Side-chain replacements in a minibinder against a GrpB family protein

The target is a GrpB family protein from Actinomycetota, with the sequence: MRVFVVPYDECWPSAFESVRRELVAALAPGTVSAIEHVGSTAVPGLPAKPVIDVDVVADEAQLAGVIAALCAAGYVHRGERGIPGRHAFESPPHGVPRHVYVCVEGCLALRNHLAVRDVLRNDPLLRAEYAAVKEALAGRDLASVEEYVAGKTAVLQQVLKASGMTAHELESVASMNA

The starting minibinder has the sequence: QAFMNPDKLTVQDFKDAAKEHLGMSDEEIEKELEKILKSLGDNKTEKAFKRKVKKEFGFLAFVASF

A model of the two together, with the target as the first chain:
Amino acid sequence: MRVFVVPYDECWPSAFESVRRELVAALAPGTVSAIEHVGSTAVPGLPAKPVIDVDVVADEAQLAGVIAALCAAGYVHRGERGIPGRHAFESPPHGVPRHVYVCVEGCLALRNHLAVRDVLRNDPLLRAEYAAVKEALAGRDLASVEEYVAGKTAVLQQVLKASGMTAHELESVASMNA
Amino acid sequence: QAFMNPDKLTVQDFKDAAKEHLGMSDEEIEKELEKILKSLGDNKTEKAFKRKVKKEFGFLAFVASF
Repeated sequence: MRVFVVPYDECWPSAFESVRRELVAALAPGTVSAIEHVGSTAVPGLPAKPVIDVDVVADEAQLAGVIAALCAAGYVHRGERGIPGRHAFESPPHGVPRHVYVCVEGCLALRNHLAVRDVLRNDPLLRAEYAAVKEALAGRDLASVEEYVAGKTAVLQQVLKASGMTAHELESVASMNA
Repeated sequence: QAFMNPDKLTVQDFKDAAKEHLGMSDEEIEKELEKILKSLGDNKTEKAFKRKVKKEFGFLAFVASF
């Protein structure tokens, strides 16, 4: 298998803004806390798969309503898939390519997404290290999913550690894989 | 709060994530599952297989978020 990345595209912030406006139009006012641009397309200068990753942030009382509104807009709710508080969706097949999640406010998955984004935005050395890992993996015919995962895990854990996550939180991320 | 709950992961979740994030074909996914089965050696139970698939998917779900 081959993983595909492209150089950072200066149009990605505008692509996110387009997706955000569509999501706002699908949601009742005041039903979400935030709509966050996450993933590698949210980090200027970072090579990425050209897919806009979006976290829609809702508190627990709003969650069912947000899920229902996205489904009415053509999204398919895929559930948490074992990641507490992070609801995955299959997006409509049109428009800007995207991965949309609904995250319960304060959940670890959301905190990890924001922490990685924010560290990579503000640390050119870690950003360059992660870029090199991604480009090396994209240049290869990978033998397995395990090879892809192993190539990214160490640097992403370094990034989370740099964000100030506690030893317990970092162990929670690692314990699925031990 | 744990990042992953492995009891809530399924083999179908692995297949769906592999297609979505890695662009894998159904044939490539089946070959990956066969490699996982072979790696179990003498412990080829359905429970052991599902546990190892869920472990590999847990890593994929983590790194694919970034």

All structures described here are computer models, and every effect on binding is predicted from their interfaces rather than measured.

The first step makes the replacement H21->Q in helix 1 of the binder, where the histidine rests against target H99 and forms a backbone hydrogen bond to target K49. With this replacement, predicted affinity holds. Glutamine keeps the bond to K49 and trades the H99 contact for a hydrogen bond to target Y101, apparently an even exchange. The parent sequence, meaning the best design so far and the basis of each new step, stays as it is.

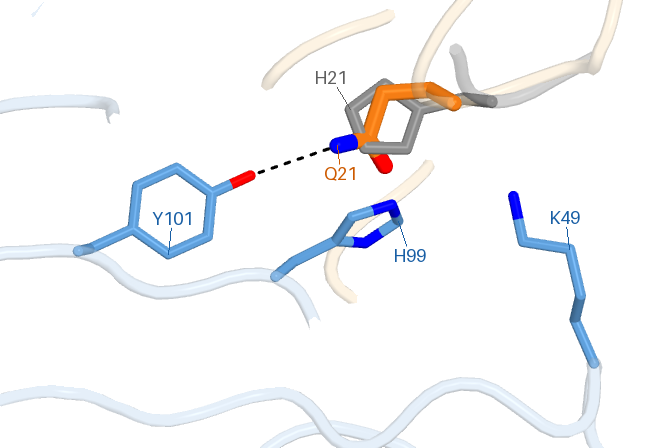
H21->Q beside target K49, H99 and Y101, with the old side chain in gray, the new one in orange and target residues in blue. In every panel, a dashed line is a polar contact in that particular model; a bond that most other predictions lack is treated as absent in the text.

The next step pairs E28->D in helix 2 with K55->R in helix 3, where the original residues only graze target M1 and M176, respectively. Were the binder to take on both, the expected result would be essentially no change in binding. Neither new residue makes a lasting contact, and charge-preserving replacements at the edge of the interface probably disturb little.

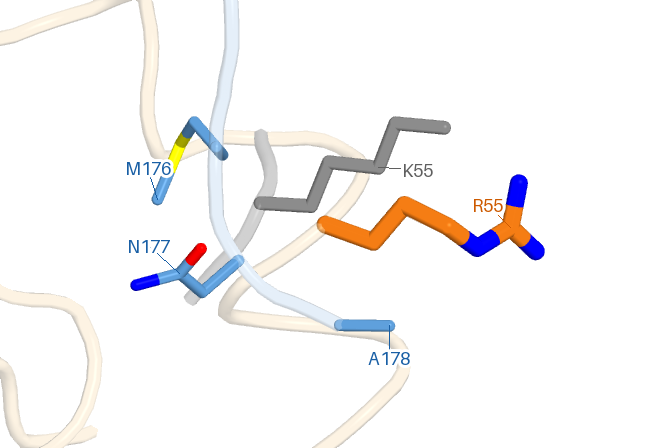
K55->R near target M176, N177 and A178.

K55->A is then combined with L60->E. Whereas K55 is peripheral, binder L60 lies against a hydrophobic patch formed by target V145, Y148 and V149. The pair greatly weakens predicted binding. The variant cannot be placed reliably on the target, so its contacts are unknown. The cost of burying a carboxylate in that patch is a plausible cause, although the two replacements are not tested separately.

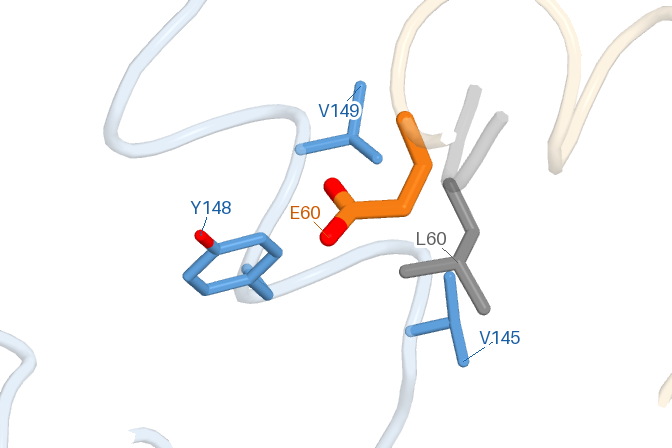
L60->E with target V145, Y148 and V149.

E32->Y and F59->K alter the same region. Binder E32 touches target S144 and V145 and hydrogen-bonds to the V145 backbone, while binder F59 touches target V149. After these replacements, computed affinity is about the same. Y32 lies against target V145 and E146, K59 makes only glancing contact, and the binder shifts, losing hydrogen bonds to the backbone of target G82 and A143. The contacts do not explain why these losses cost so little.

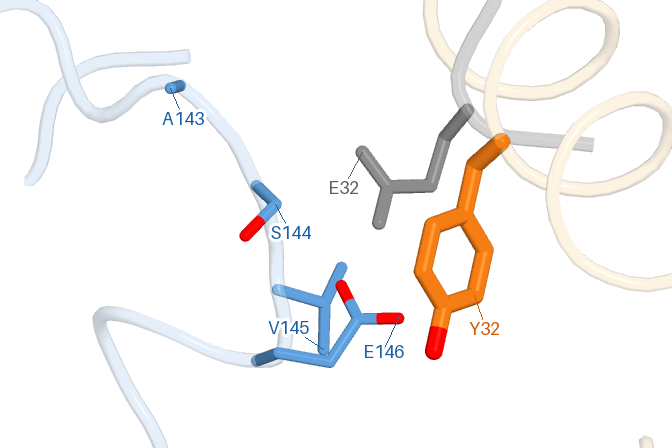
E32->Y with target A143, S144, V145 and E146.

D13->W and K55->Y introduce aromatic rings where binder D13 leans on target R81 and K55 brushes target M176. Were the binder to adopt them, the predicted result would be a loss of binding. No dependable model of the complex emerges. Removing an acid beside R81 may be unfavorable, or either ring may be too large for its site.

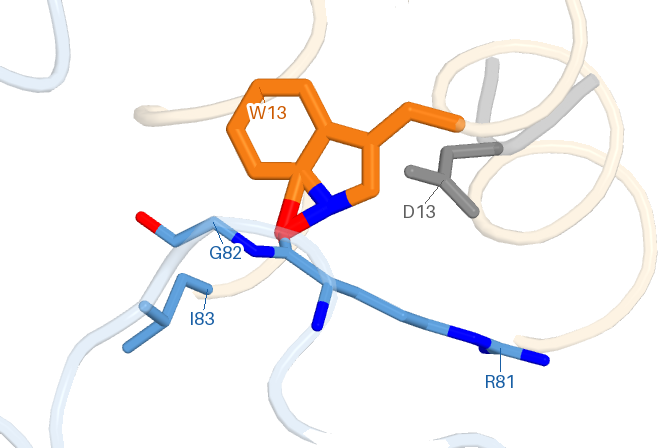
D13->W with target R81, G82 and I83.

The following step makes E28->W and F57->W. In the parent sequence, E28 scarcely reaches target M1 and F57 has no consistent contact with the target. The two tryptophans sharply weaken modelled binding. Again the binder finds no reliable position, and the sparse original contacts do not account for the loss. One possibility is that the added bulk disturbs the packing of the binder's own helices.

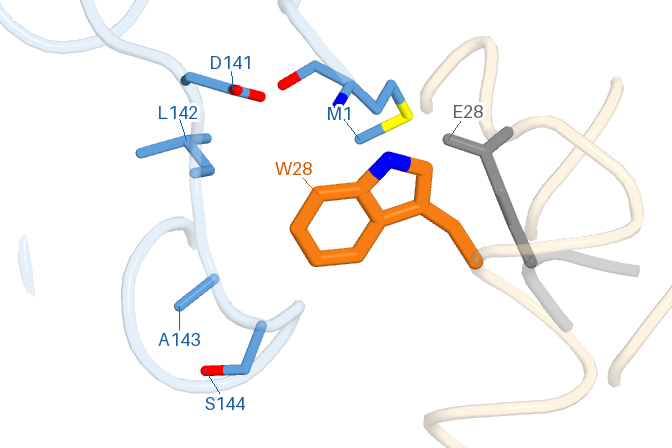
E28->W with target M1 and D141 to S144.

Q1->M and F59->P replace the binder's first residue, which touches target L108, and the ring beside target V149. With both in place, predicted affinity is largely unchanged. Binder M1 makes a backbone hydrogen bond to target H168, and P59 still meets V149. Proline tends to strain a helix, so a cost there may offset any benefit of a smaller side chain. The starting design remains the parent sequence.

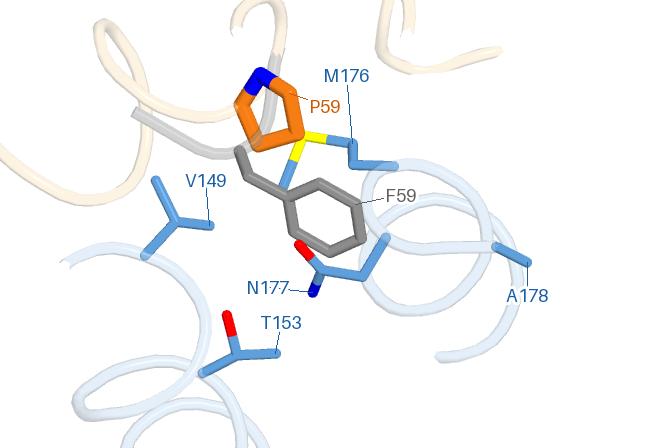
F59->P with target V149, T153 and M176 to A178.

F59->A next replaces that same ring beside target V149, this time alone. Were the binder to take on the alanine, the result would be an improvement in predicted binding, and this variant becomes the parent sequence. A59 still touches V149, and no new contact accounts for the gain. A methyl group appears to be enough here, and alanine favors a helix. Lysine and proline, each tried alongside another replacement, may have brought no gain because one is long and charged and the other suits helices poorly.

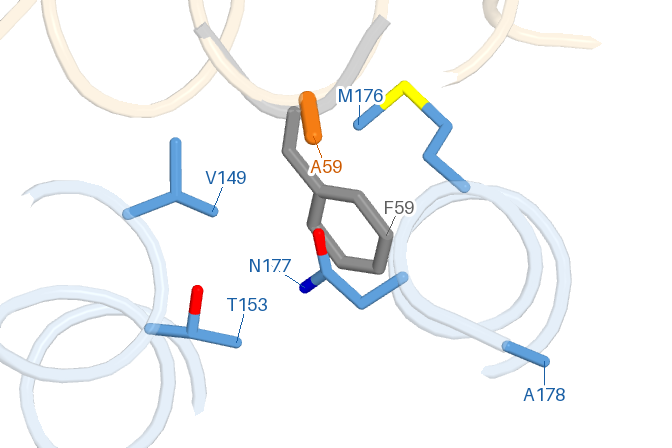
F59->A with target V149, T153 and M176 to A178.

L9->Y and D16->S are made in this new parent sequence, where L9 contacts target R81 and G82 and D16 forms a salt bridge with target R78. Together they leave computed binding about where it was. Neither new residue engages the target steadily, but binder D13 takes over from binder E20 as the salt-bridge partner of R81. The acids of helix 1 seem able to cover for one another.

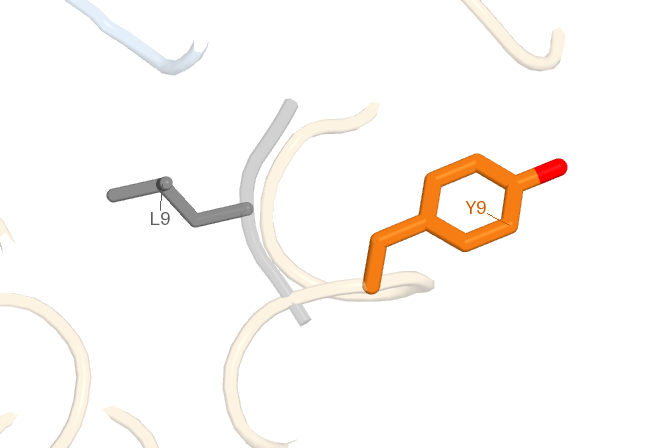
L9->Y, with the old binder superimposed on the new pose and no target residue near enough to draw.

Another step couples N5->H with F62->W. Binder N5 shares a backbone hydrogen bond with target G82, and F62 sits among target L156, L160, V173 and M176. Under these replacements, expected affinity holds. H5 loses the backbone bond, while W62 retains the hydrophobic contacts and extends to target N177. The pocket seems to accept a larger aromatic ring, though opposing effects of the two replacements could be cancelling.

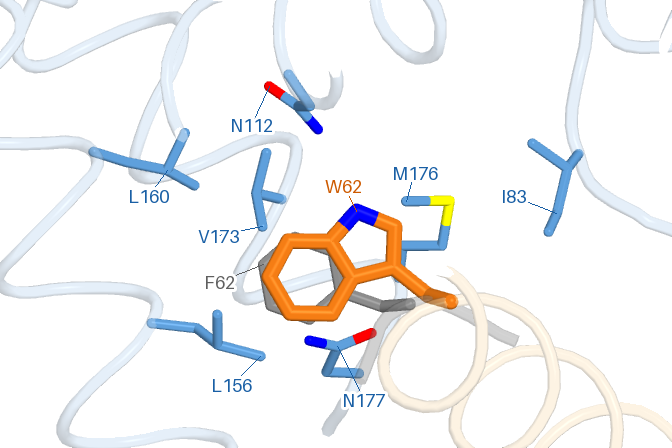
F62->W among target residues including L156, L160, V173, M176 and N177.

F62->L revisits that pocket together with S65->F, which replaces a serine hydrogen-bonded to target H113. If the binder carried both, it would be predicted to bind less well. L62 reaches only target V173. F65 gives up the hydrogen bond and presses against target V38, G39, D53, Y101 and H113, while neighboring binder F66 loses contact with target N112 and L156. An underfilled pocket, a bulky ring in a partly polar site, or both may be responsible.

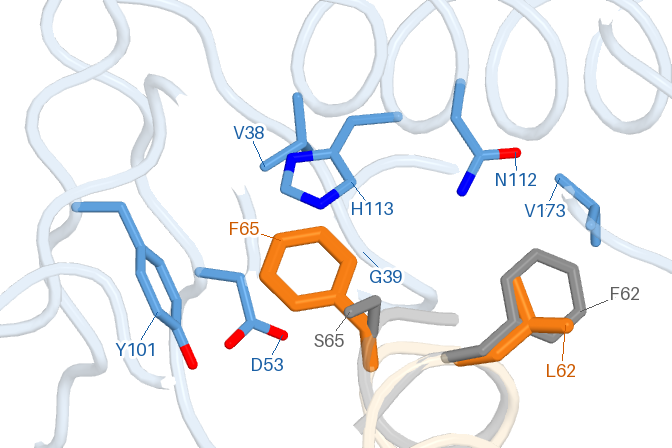
S65->F and F62->L with target V38, G39, D53, Y101, N112, H113 and V173.

E32->F and G58->I replace the glutamate bonded to the backbone of target V145 and a glycine that only skims target M176. As a result, modelled affinity decreases. F32 lies against target V145 and E146 without that bond, I58 meets M176, and binder K35 loses its hydrogen bond to target A143. Tyrosine at position 32 made similar contacts with no net penalty, so the difference may lie in the accompanying replacements, perhaps in crowding by the branched isoleucine.

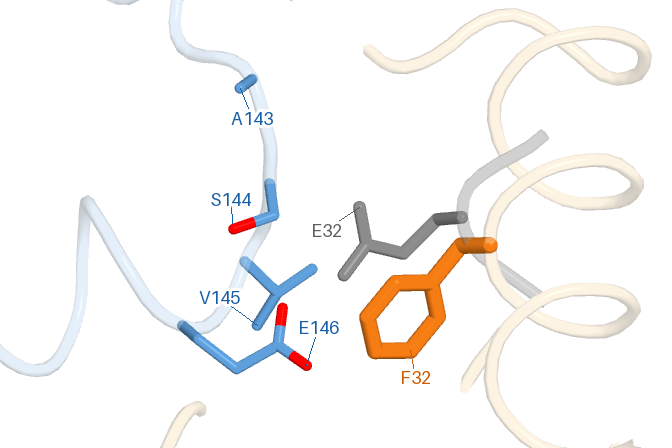
E32->F with target A143, S144, V145 and E146.

D16->E lengthens the binder acid that pairs with target R78. The replacement leaves predicted binding essentially unchanged and is not kept. E16 bridges to both R78 and R81 of the target, but salt bridges at a protein surface compete with water, which may be why the extra one adds little.

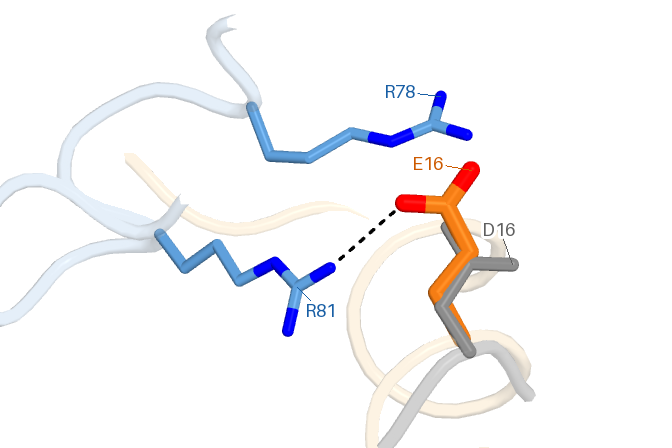
D16->E with target R78 and R81.

E56->L and F57->Y alter adjacent residues in helix 3. Binder E56 sits close to the like-charged target E146, and F57 now rests on target R81. As a result of the pair, computed affinity increases, and both enter the parent sequence. L56 lies against target V145 and E146, while Y57 contacts target R81 and I83 and hydrogen-bonds to the R81 backbone. Relief of charge repulsion and the new hydrogen bond are both plausible contributors, and their shares cannot be separated.

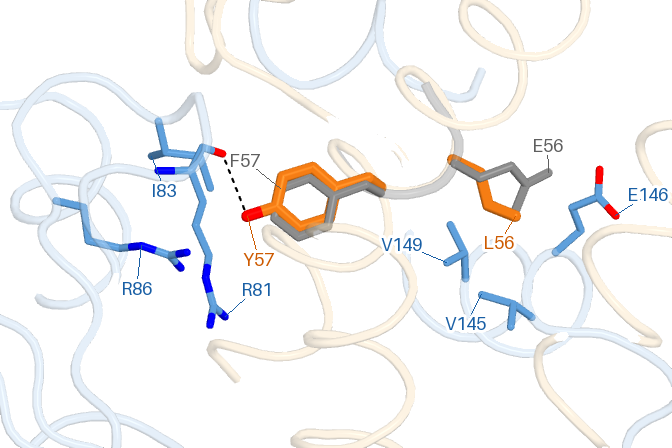
E56->L and F57->Y with target R81, I83, R86, V145, E146 and V149.

K35->R exchanges the helix 2 lysine that hydrogen-bonds to the backbone of target A143. Were the binder to take on the arginine, no appreciable change in binding would be expected. R35 keeps the bond and also touches target S144, suggesting that either long donor serves. The parent sequence retains lysine.

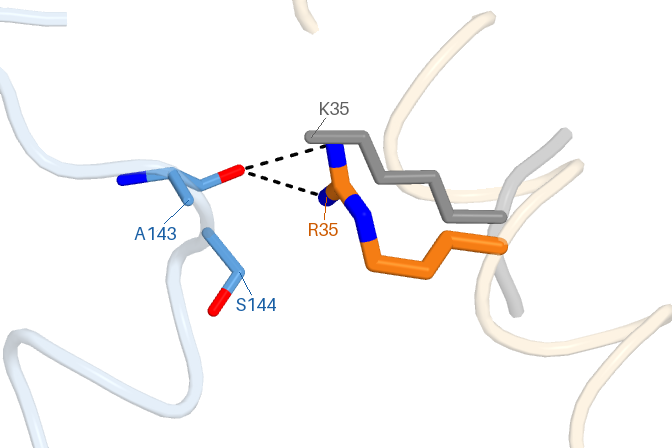
K35->R with target A143 and S144.

L9->V and G23->D both fall in binder loops, where L9 touches target G82 and G23 has no regular partner on the target. The pair strengthens predicted binding and is carried forward. V9 makes only fleeting contact with target R81 and G82, whereas D23 forms a salt bridge with target K49. This charge pair is the more obvious explanation, since it gives an unused loop position a partner, but neither replacement is tested alone.

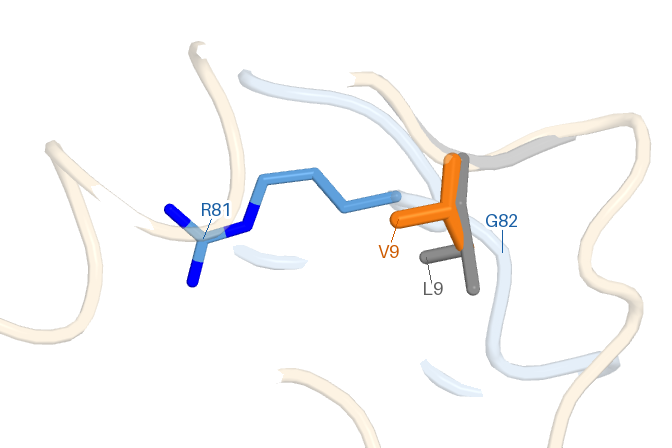
L9->V with target R81 and G82.

A61->T and S65->N modify the end of helix 3, where A61 lightly touches target I83 and R86 and S65 hydrogen-bonds to target H113. With these replacements, modelled affinity stays about level, and neither is kept. T61 settles against I83 and N65 preserves the bond to H113, while binder F66 loses contact with target N112. Modest polar side chains appear to be tolerated at both positions.

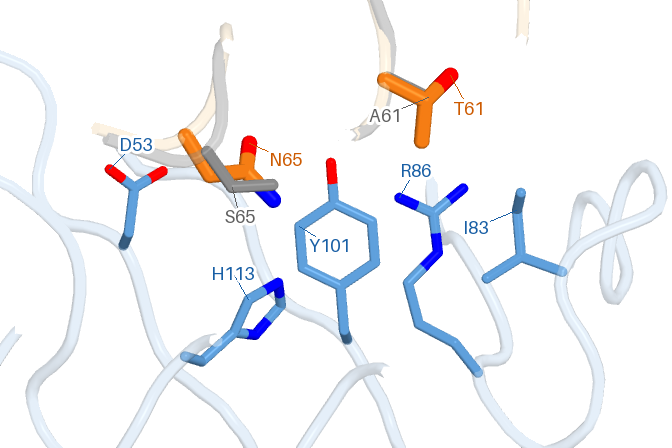
S65->N and A61->T with target D53, I83, R86, Y101 and H113.

The best design of the series carries L9->V, G23->D, E56->L, F57->Y and F59->A, and is predicted to bind far better than the starting design. Its sequence is: QAFMNPDKVTVQDFKDAAKEHLDMSDEEIEKELEKILKSLGDNKTEKAFKRKVKKLYGALAFVASF

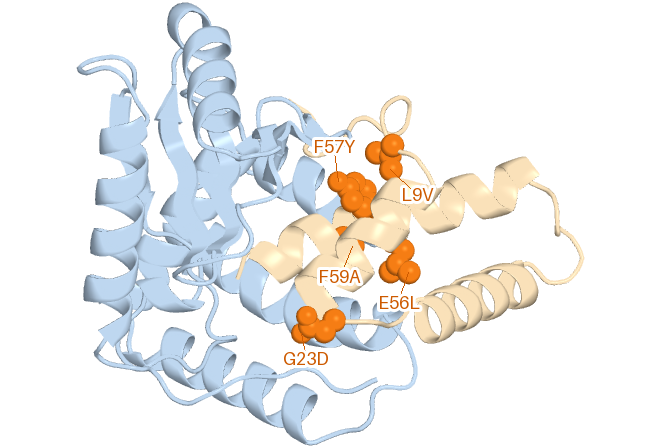
The whole final complex, with the target in pale blue, the binder in pale orange and the side chains that differ from the start as orange spheres.

The predictions favor a binder whose third helix and C-terminus supply a hydrophobic core to the interface. Binder L60 and V63 cover the target surface around V145, Y148 and V149, with L56 alongside. An aromatic ring at position 62 fills the pocket lined by target L156, L160, V173 and M176, and binder F66 lies against target H113, V116 and Y130. V63 and F66 are never varied, so their importance is inferred from contacts alone. Between these anchors, the favored residues are alanine at position 59 and a small hydrogen-bonding side chain at 65, facing target H113.

Around this core, the predictions favor complementary charges and hydrogen bonds to the target backbone. Binder acids D13 and E20 face target R81, and D23 pairs with target K49, while binder E32, K35 (or arginine) and Y57 bond to the backbone of target V145, A143 and R81, respectively. The evidence on what to avoid comes from paired replacements and is therefore less certain. It argues against an acid at binder position 56 or 60, against a smaller residue at 62 combined with a ring at 65, and against adding bulk indiscriminately, as with tryptophan at 13, 28 or 57 or isoleucine at 58.